# Substitutions in a nanobody against a Rhodothermus 2OG-Fe(II) oxygenase

A surface of mixed charge poses an awkward problem: a side chain that attracts one residue may repel its neighbour, and burying either means stripping away water. This site on a 2OG-Fe(II) oxygenase from Rhodothermus is such a surface. Glutamates and arginines share a helical face with small hydrophobic residues, beside a proline-containing loop.

Every structure and binding effect described here is predicted by computation rather than measured.

Target sequence: MERARPIDRRRMASWIDPFIETLARQGWATTTEAFTPAQIQALYREAQELDRVGAFRPAAIGHGAEQTLRRDIRGDRIYWLDPEHPTPAQEVYWQVVDQLRRRLNETLFLSLHDAEAHLAIYPPGSFYRRHLDQHRGRALRLITLVLYLNPDWRPEDGGQLRIYPDPEAPDEGIDLLPEGGLLVGFRSDTIPHEVLPARRARYSLTGWLRRFDPLALLR

Starting nanobody: EVQLVESGGGVVQPGGSLRLSCAASGSTISNLVMYWYRQAAGIERELIATIYRDGATDYVDSVKGRFTISRDNSENTMYLQMNSLRAEDTGLYYCAAWNPALGSNRLYWGQGTLVTVSS

Structure prediction before any mutation:
Amino acid sequence: MERARPIDRRRMASWIDPFIETLARQGWATTTEAFTPAQIQALYREAQELDRVGAFRPAAIGHGAEQTLRRDIRGDRIYWLDPEHPTPAQEVYWQVVDQLRRRLNETLFLSLHDAEAHLAIYPPGSFYRRHLDQHRGRALRLITLVLYLNPDWRPEDGGQLRIYPDPEAPDEGIDLLPEGGLLVGFRSDTIPHEVLPARRARYSLTGWLRRFDPLALLR
Amino acid sequence: EVQLVESGGGVVQPGGSLRLSCAASGSTISNLVMYWYRQAAGIERELIATIYRDGATDYVDSVKGRFTISRDNSENTMYLQMNSLRAEDTGLYYCAAWNPALGSNRLYWGQGTLVTVSS
């Protein structure tokens, strides 16, 4: 895939409006059309480079001063992206996310201000227990986006993202295999989810589209 | 601090070949992920090839099969072998480098070398 140019409004990606429509209707959506296989491979190889140099850190739960490590709840290691200094592969990710964010604001009036994202590695056997992505006390995250990077994922490898989209049937989950190129979007505040254990390392790039932080106005 | 200097650009006829060099100093290239970019007049800079620390390579479709990225650790130099050149390959070619161990995604850039493909 060639390096992206500034988005031409006449050539907006065709997957975005169907994705948003599904997200609005049911609270979650998937697509395999957001990134090319070459773009996924570049992100995967980059995650491997960062892992090899020890750049990933164990993920905590909570936020701010209440953050703590709970390996009995989540077992991934993460690397936060810096949007001010992207690598070439990360720049493509931010461009796609920015296009989606702008279109969500135009069509659903969500007032999404920015995005944050991290790479994640789940070592074999690790998991993340059922949770919501909306942090207690600061409800800035509105849309969760998970991009899977794993080549040649087989069903017997496990590692499903299990989502629970129906509050009327809270124990009925839908399993999604973390196949490279799959983008999953869901409402951060209403869709509980978990990561099931896998037989192999599981790579993802998770982002959140966020509303403006009103606390920034208080200085 | 990584410093990069490109060389090997020039004028070549369509169908011809050139080899570009990117000499590095301030770091050993075996520690770097390295890139080739090109920029045609009036167009944004385009990534065309990547070489990773383990030697794996990625190419954009427009150059795949015609261009080969490589490196020589003993000379601390990365190369781009360009074959079957076309008029649309004309542009300023940059090398760039990223050191994933430094806790930053900052790219170090060369100053570029000009490739002109014309009859």

Numbering runs sequentially along each chain, not by an antibody scheme. Each candidate is made from, and compared with, the best design so far, called the working design.

## N31D/D58L

Does N31D/D58L reduce binding to the target?

Result: No, it increases predicted binding, and this candidate becomes the working design.

In the binder's CDR2, D58 makes a hydrogen bond to target Q41 and a salt bridge to target R45. Leucine instead rests against target Q41 and A42, while binder D54 picks up a salt bridge to R45. Position 31, in CDR1, has no steady contact before or after. Adding nonpolar contact while keeping R45 paired may explain the gain, though neither substitution is tested alone.

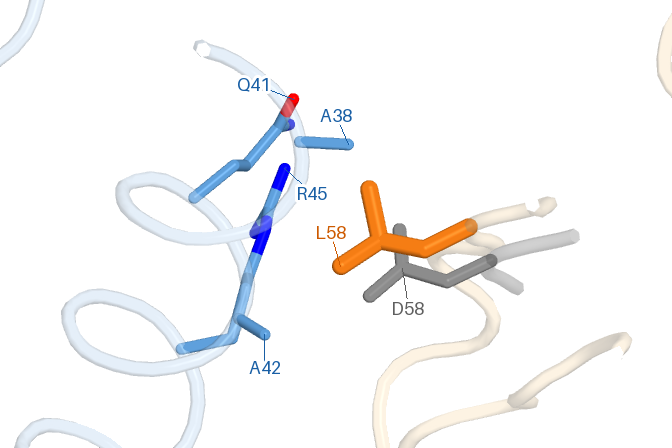
D58L beside target Q41, A42 and R45, with the old side chain gray, the new one orange and target residues blue. Only one of the repeated predictions is pictured each time, with dashes for its possible hydrogen bonds; the text goes by what most predictions agree on, which may be fewer bonds.

## Y35R

What consequence does Y35R have for target engagement?

Result: Probably much weaker engagement, according to the prediction.

Binder Y35, in CDR1, lies against P88 in the target's loop. With arginine, the nanobody cannot be placed reliably. Aromatic faces pair well with proline rings, and a flexible, charged chain is plausibly a poor substitute.

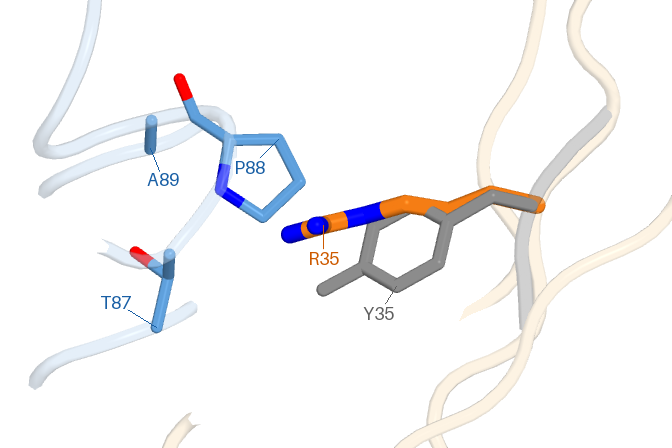
Y35R, with the variant laid onto the earlier design's pose, near target T87, P88 and A89.

## N105Y

What is the effect of N105Y on binding?

Result: Negative, and the predicted loss is large.

Binder N105, in CDR3, touches target H85 and T87 and hydrogen-bonds to the H85 backbone. Tyrosine spreads along the target loop from H85 to P88 but gives up that bond. Elsewhere, binder P100 gains contact with target E49, and binder A56 leaves target R45. Broader coverage apparently does not repay the loss of a well-placed polar group.

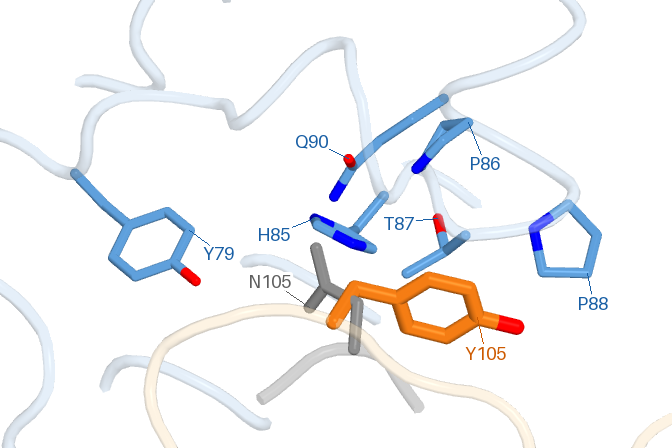
N105Y with target Y79, Q90 and the loop from H85 to P88.

## Y35V

Is this binder improved by Y35V?

Result: It appears not; modelled binding worsens sharply.

The nanobody adopts a different pose, in which its residue 35 meets target P214 instead of P88. Valine may be too short to support the original arrangement.

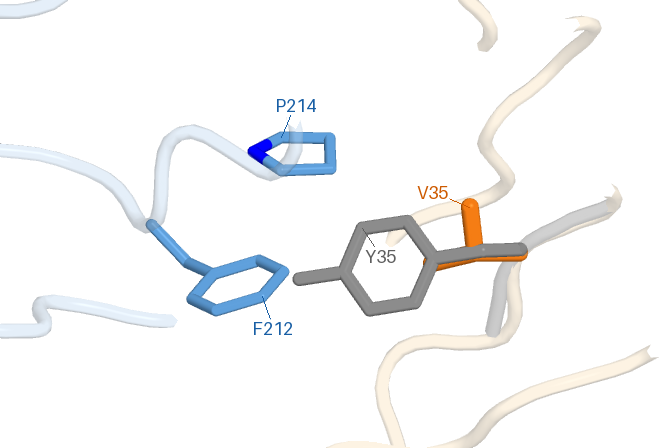
Y35V, with the old binder laid onto the new pose, near target F212 and P214.

## Y52E

Can Y52E be regarded as beneficial for engagement?

Result: No, it is predicted to be highly detrimental.

Binder Y52, in CDR2, lies across the oppositely charged R45 and E49 of the target helix. The glutamate candidate yields no dependable pose. A reasonable inference is that it sacrifices the ring's broad surface while bringing negative charge toward E49.

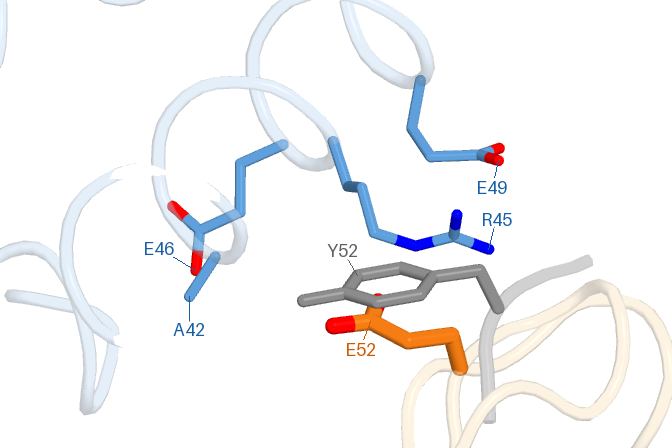
Y52E with target A42, R45, E46 and E49.

## Y35M

How does Y35M fare against the target compared with the working design?

Result: It fares far worse in the prediction.

The pose changes again, and binder M35 touches target F212 and P214 rather than P88. Methionine is long and hydrophobic, so those properties seem insufficient. Together with arginine and valine, it suggests that the shape of tyrosine's ring matters. Y35 stays.

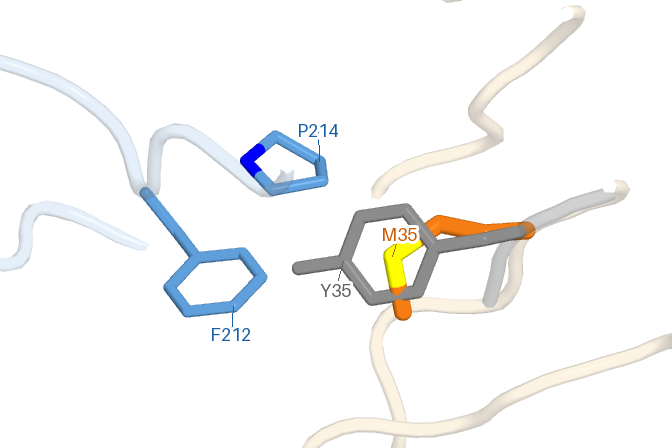
Y35M, with the old binder laid onto the new pose, beside target F212 and P214.

## Y52D

Does Y52D reduce binding to the target?

Result: Yes, it reduces computed binding.

Aspartate forms a salt bridge with target R45 but also sits near the negative charge of target E49. Tyrosine's packing against both disappears, as does the contact between binder P100 and target V53. The new attraction seems too little to cover these costs.

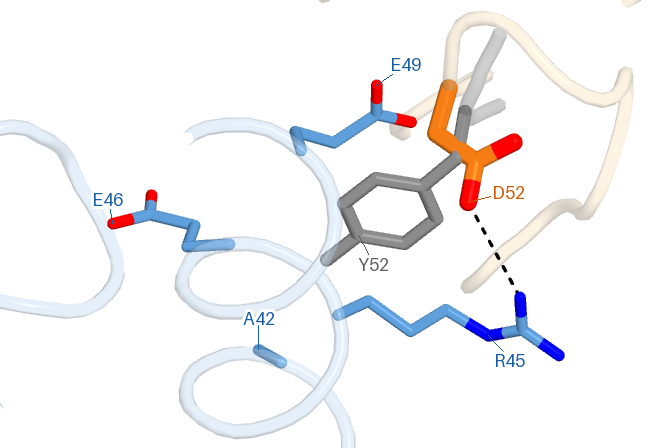
Y52D among target A42, R45, E46 and E49.

## Y52L

What should we expect of target engagement after Y52L?

Result: Probably far weaker engagement, as modelled.

Leucine introduces no charge, yet the nanobody finds no convincing placement. Repulsion alone therefore cannot account for all the losses at binder position 52. What glutamate, aspartate and leucine all lack is tyrosine's flat ring, which likely suits the span between target R45 and E49.

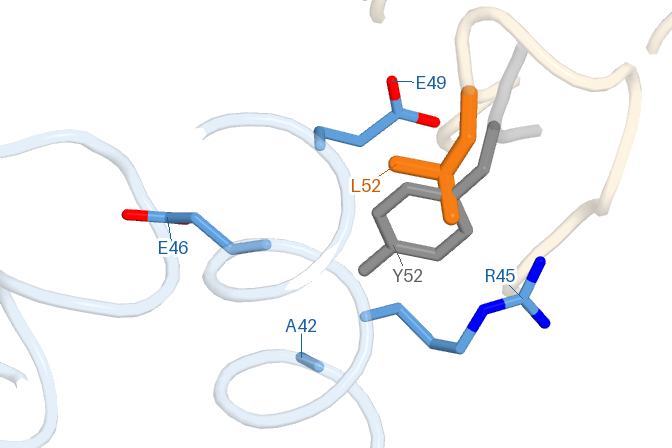
Y52L next to target A42, R45, E46 and E49.

## R53H

What is the effect of R53H on binding?

Result: Positive, by prediction, so H53 enters the working design.

Binder R53, in CDR2, leans on target E49 and forms a salt bridge with it. Histidine keeps only the backbone hydrogen bond to E49 and settles against target R52. Binder D54 loses both its unfavorable closeness to E49 and its salt bridge with R52. A smaller, mostly neutral residue may be easier to accommodate between these opposite charges.

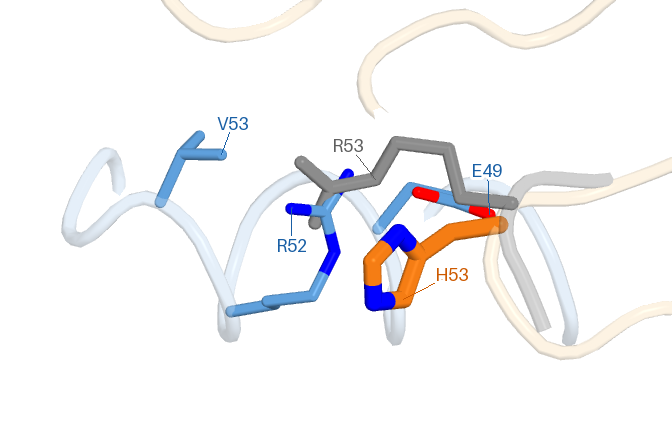
R53H with target E49, R52 and V53.

## H53R/N105T

Does H53R/N105T improve the binder?

Result: It appears not; predicted binding worsens.

Arginine restores the salt bridge to target E49 but sits close to the positive target R52. Threonine keeps the hydrogen bond to the target H85 backbone, while losing asparagine's packing against H85 and its bond to target Q90. Binder Y52 also loses E49, although binder L47 and R106 gain contacts with the target loop. Undoing R53H plausibly contributes to the decline, leaving threonine's share uncertain.

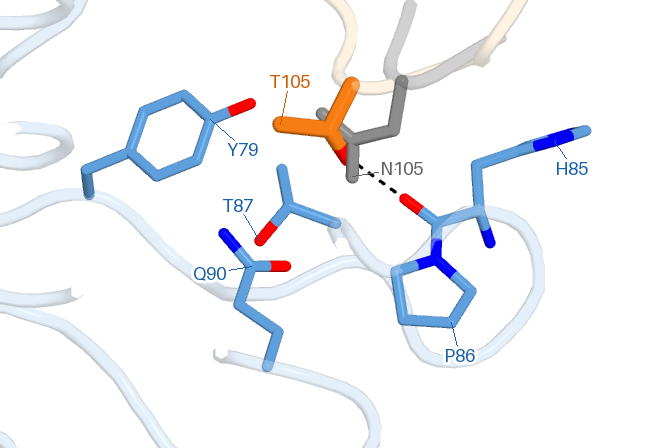
N105T with target Y79, H85, T87 and Q90.

## N105L

Is N105L beneficial for engagement of the target?

Result: No, the computed effect is detrimental.

Leucine is close to asparagine in size, but its side chain cannot hydrogen-bond. It touches target Y79 and gives up the links to target H85, T87 and Q90. As with tyrosine, losing the bond to the loop backbone may be what hurts.

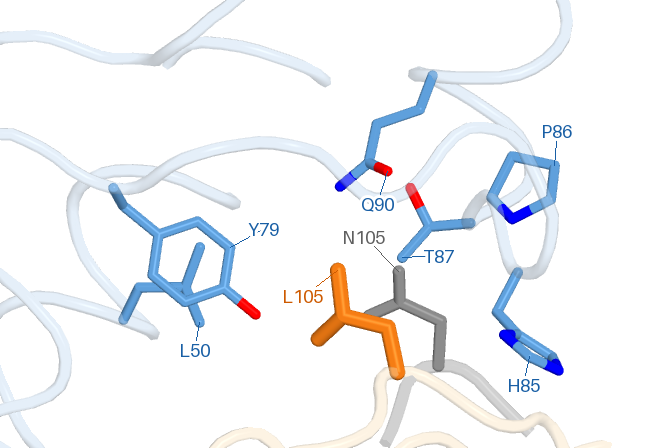
N105L near target Y79, H85, T87 and Q90.

## H53S

How does H53S compare with the working design against the target?

Result: It is predicted to fare better, and is carried forward.

Serine retains the backbone hydrogen bond to target E49 and replaces histidine's packing with side-chain hydrogen bonds to target E49 and R52. Binder D31 also gains a backbone hydrogen bond to R52. A hydroxyl can both donate and accept, which likely lets it serve an acid and a base without repelling either.

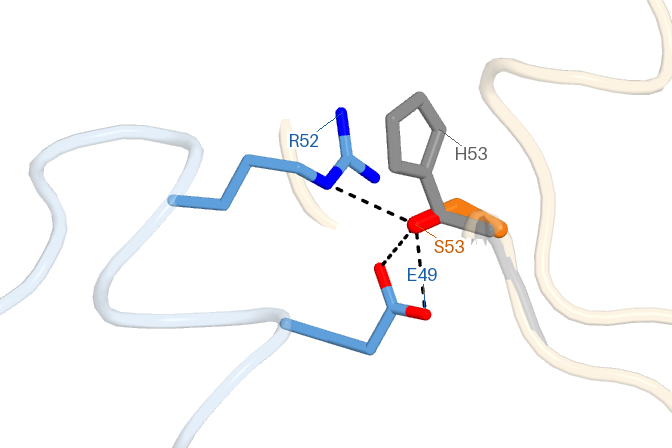
H53S with target E49 and R52.

## V33H/T57Y

Does V33H/T57Y reduce binding?

Result: Yes, predicted binding falls greatly.

Binder V33, in CDR1, sits against target E49, while T57, in CDR2, only grazes target Q41. The candidate has no trustworthy pose, so contacts cannot explain the loss. Both substitutions add bulk, and either or both could be responsible.

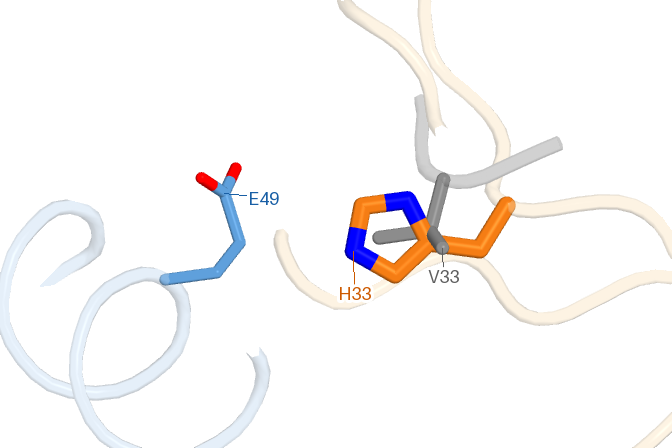
V33H beside target E49.

## S53D/N105Q

What is the likely consequence of S53D/N105Q for engagement?

Result: Much weaker engagement is expected.

Aspartate trades serine's hydrogen bonds for a salt bridge with target R52, and binder D53 and D54 now both lie near the negative target E49. Binder D31 loses its bond to R52, and binder P100 leaves target V53. Glutamine meanwhile hydrogen-bonds to target Y79, Q90 and the backbones of D82 and H85. Charge repulsion is a plausible cause, but the longer glutamine cannot be cleared of blame.

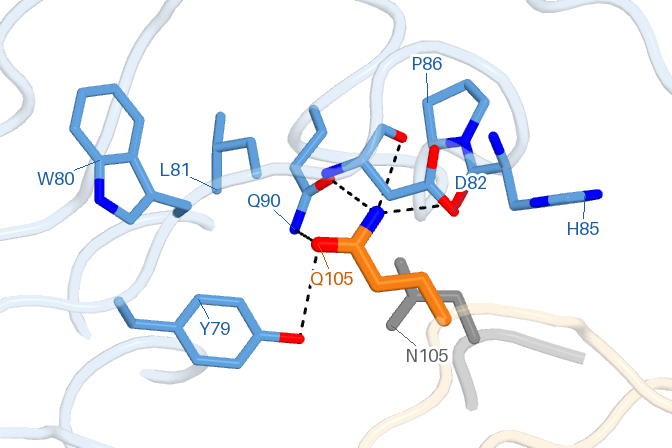
N105Q with target Y79, L81, D82, H85 and Q90.

## S53A/L58K

How does S53A/L58K affect binding?

Result: Negatively, by a wide predicted margin.

Alanine keeps the backbone bond to target E49 but has no hydroxyl to offer. Lysine hydrogen-bonds to target Q41 in place of leucine's packing against Q41 and A42. Among other shifts, binder D54 ends up near E49, binder D31 loses target R52, and binder N105 swaps its bond to target H85 for one to Y79. Each substitution removes an apparently useful interaction, and their costs cannot be separated.

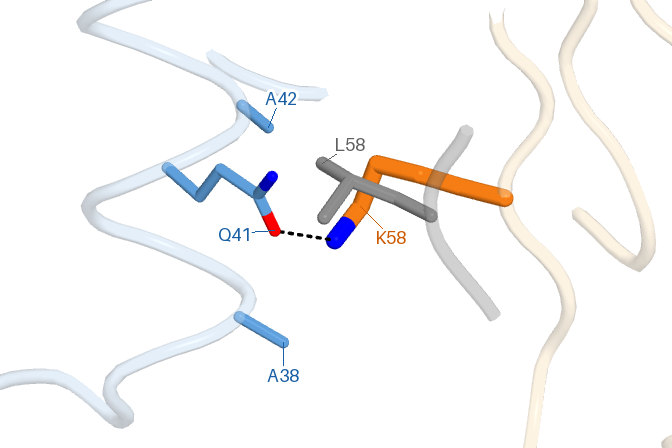
L58K with target A38, Q41 and A42.

## The final design: N31D/R53S/D58L

The best design in the series is the H53S candidate, which differs from the start by N31D/R53S/D58L. Its predicted binding is far better than the start's, and its interface is modelled with confidence.

Final sequence: EVQLVESGGGVVQPGGSLRLSCAASGSTISDLVMYWYRQAAGIERELIATIYSDGATLYVDSVKGRFTISRDNSENTMYLQMNSLRAEDTGLYYCAAWNPALGSNRLYWGQGTLVTVSS

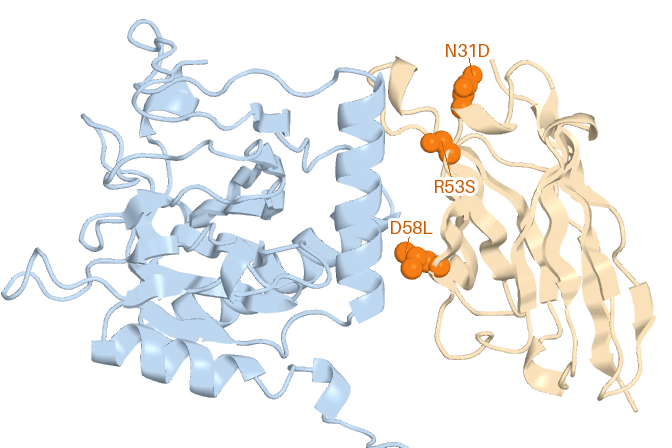
The whole final complex, with the target pale blue, the binder pale orange and the N31D/R53S/D58L side chains as orange spheres.

## What this target wants from a binder

Along the target helix, the predictions favor mostly uncharged partners. Binder position 53 does best with a small hydroxyl that links target E49 and R52, and position 52 with tyrosine across target R45 and E49. Binder D54 supplies a salt bridge to R45. Leucine at binder position 58, against target Q41 and A42, is favored along with D31, though their benefits are not isolated.

At the target loop, the predictions favor tyrosine at binder position 35 against P88, and asparagine's short amide at position 105, bonded to the H85 backbone.

Nonpolar contacts complete the interface: binder W98 meets target E46, L50 and T87, binder P100 and A101 cover V53, and binder V33, A56 and L107 touch E49, R45 and P88 respectively. None of these binder residues is varied alone, so their preferences remain open.

The predictions argue against replacing either tyrosine with the non-aromatic residues tried, exchanging binder N105 for a more hydrophobic side chain, or placing charge at binder positions 52 and 53. On this surface, a possible salt bridge has to be weighed against the like charge next door.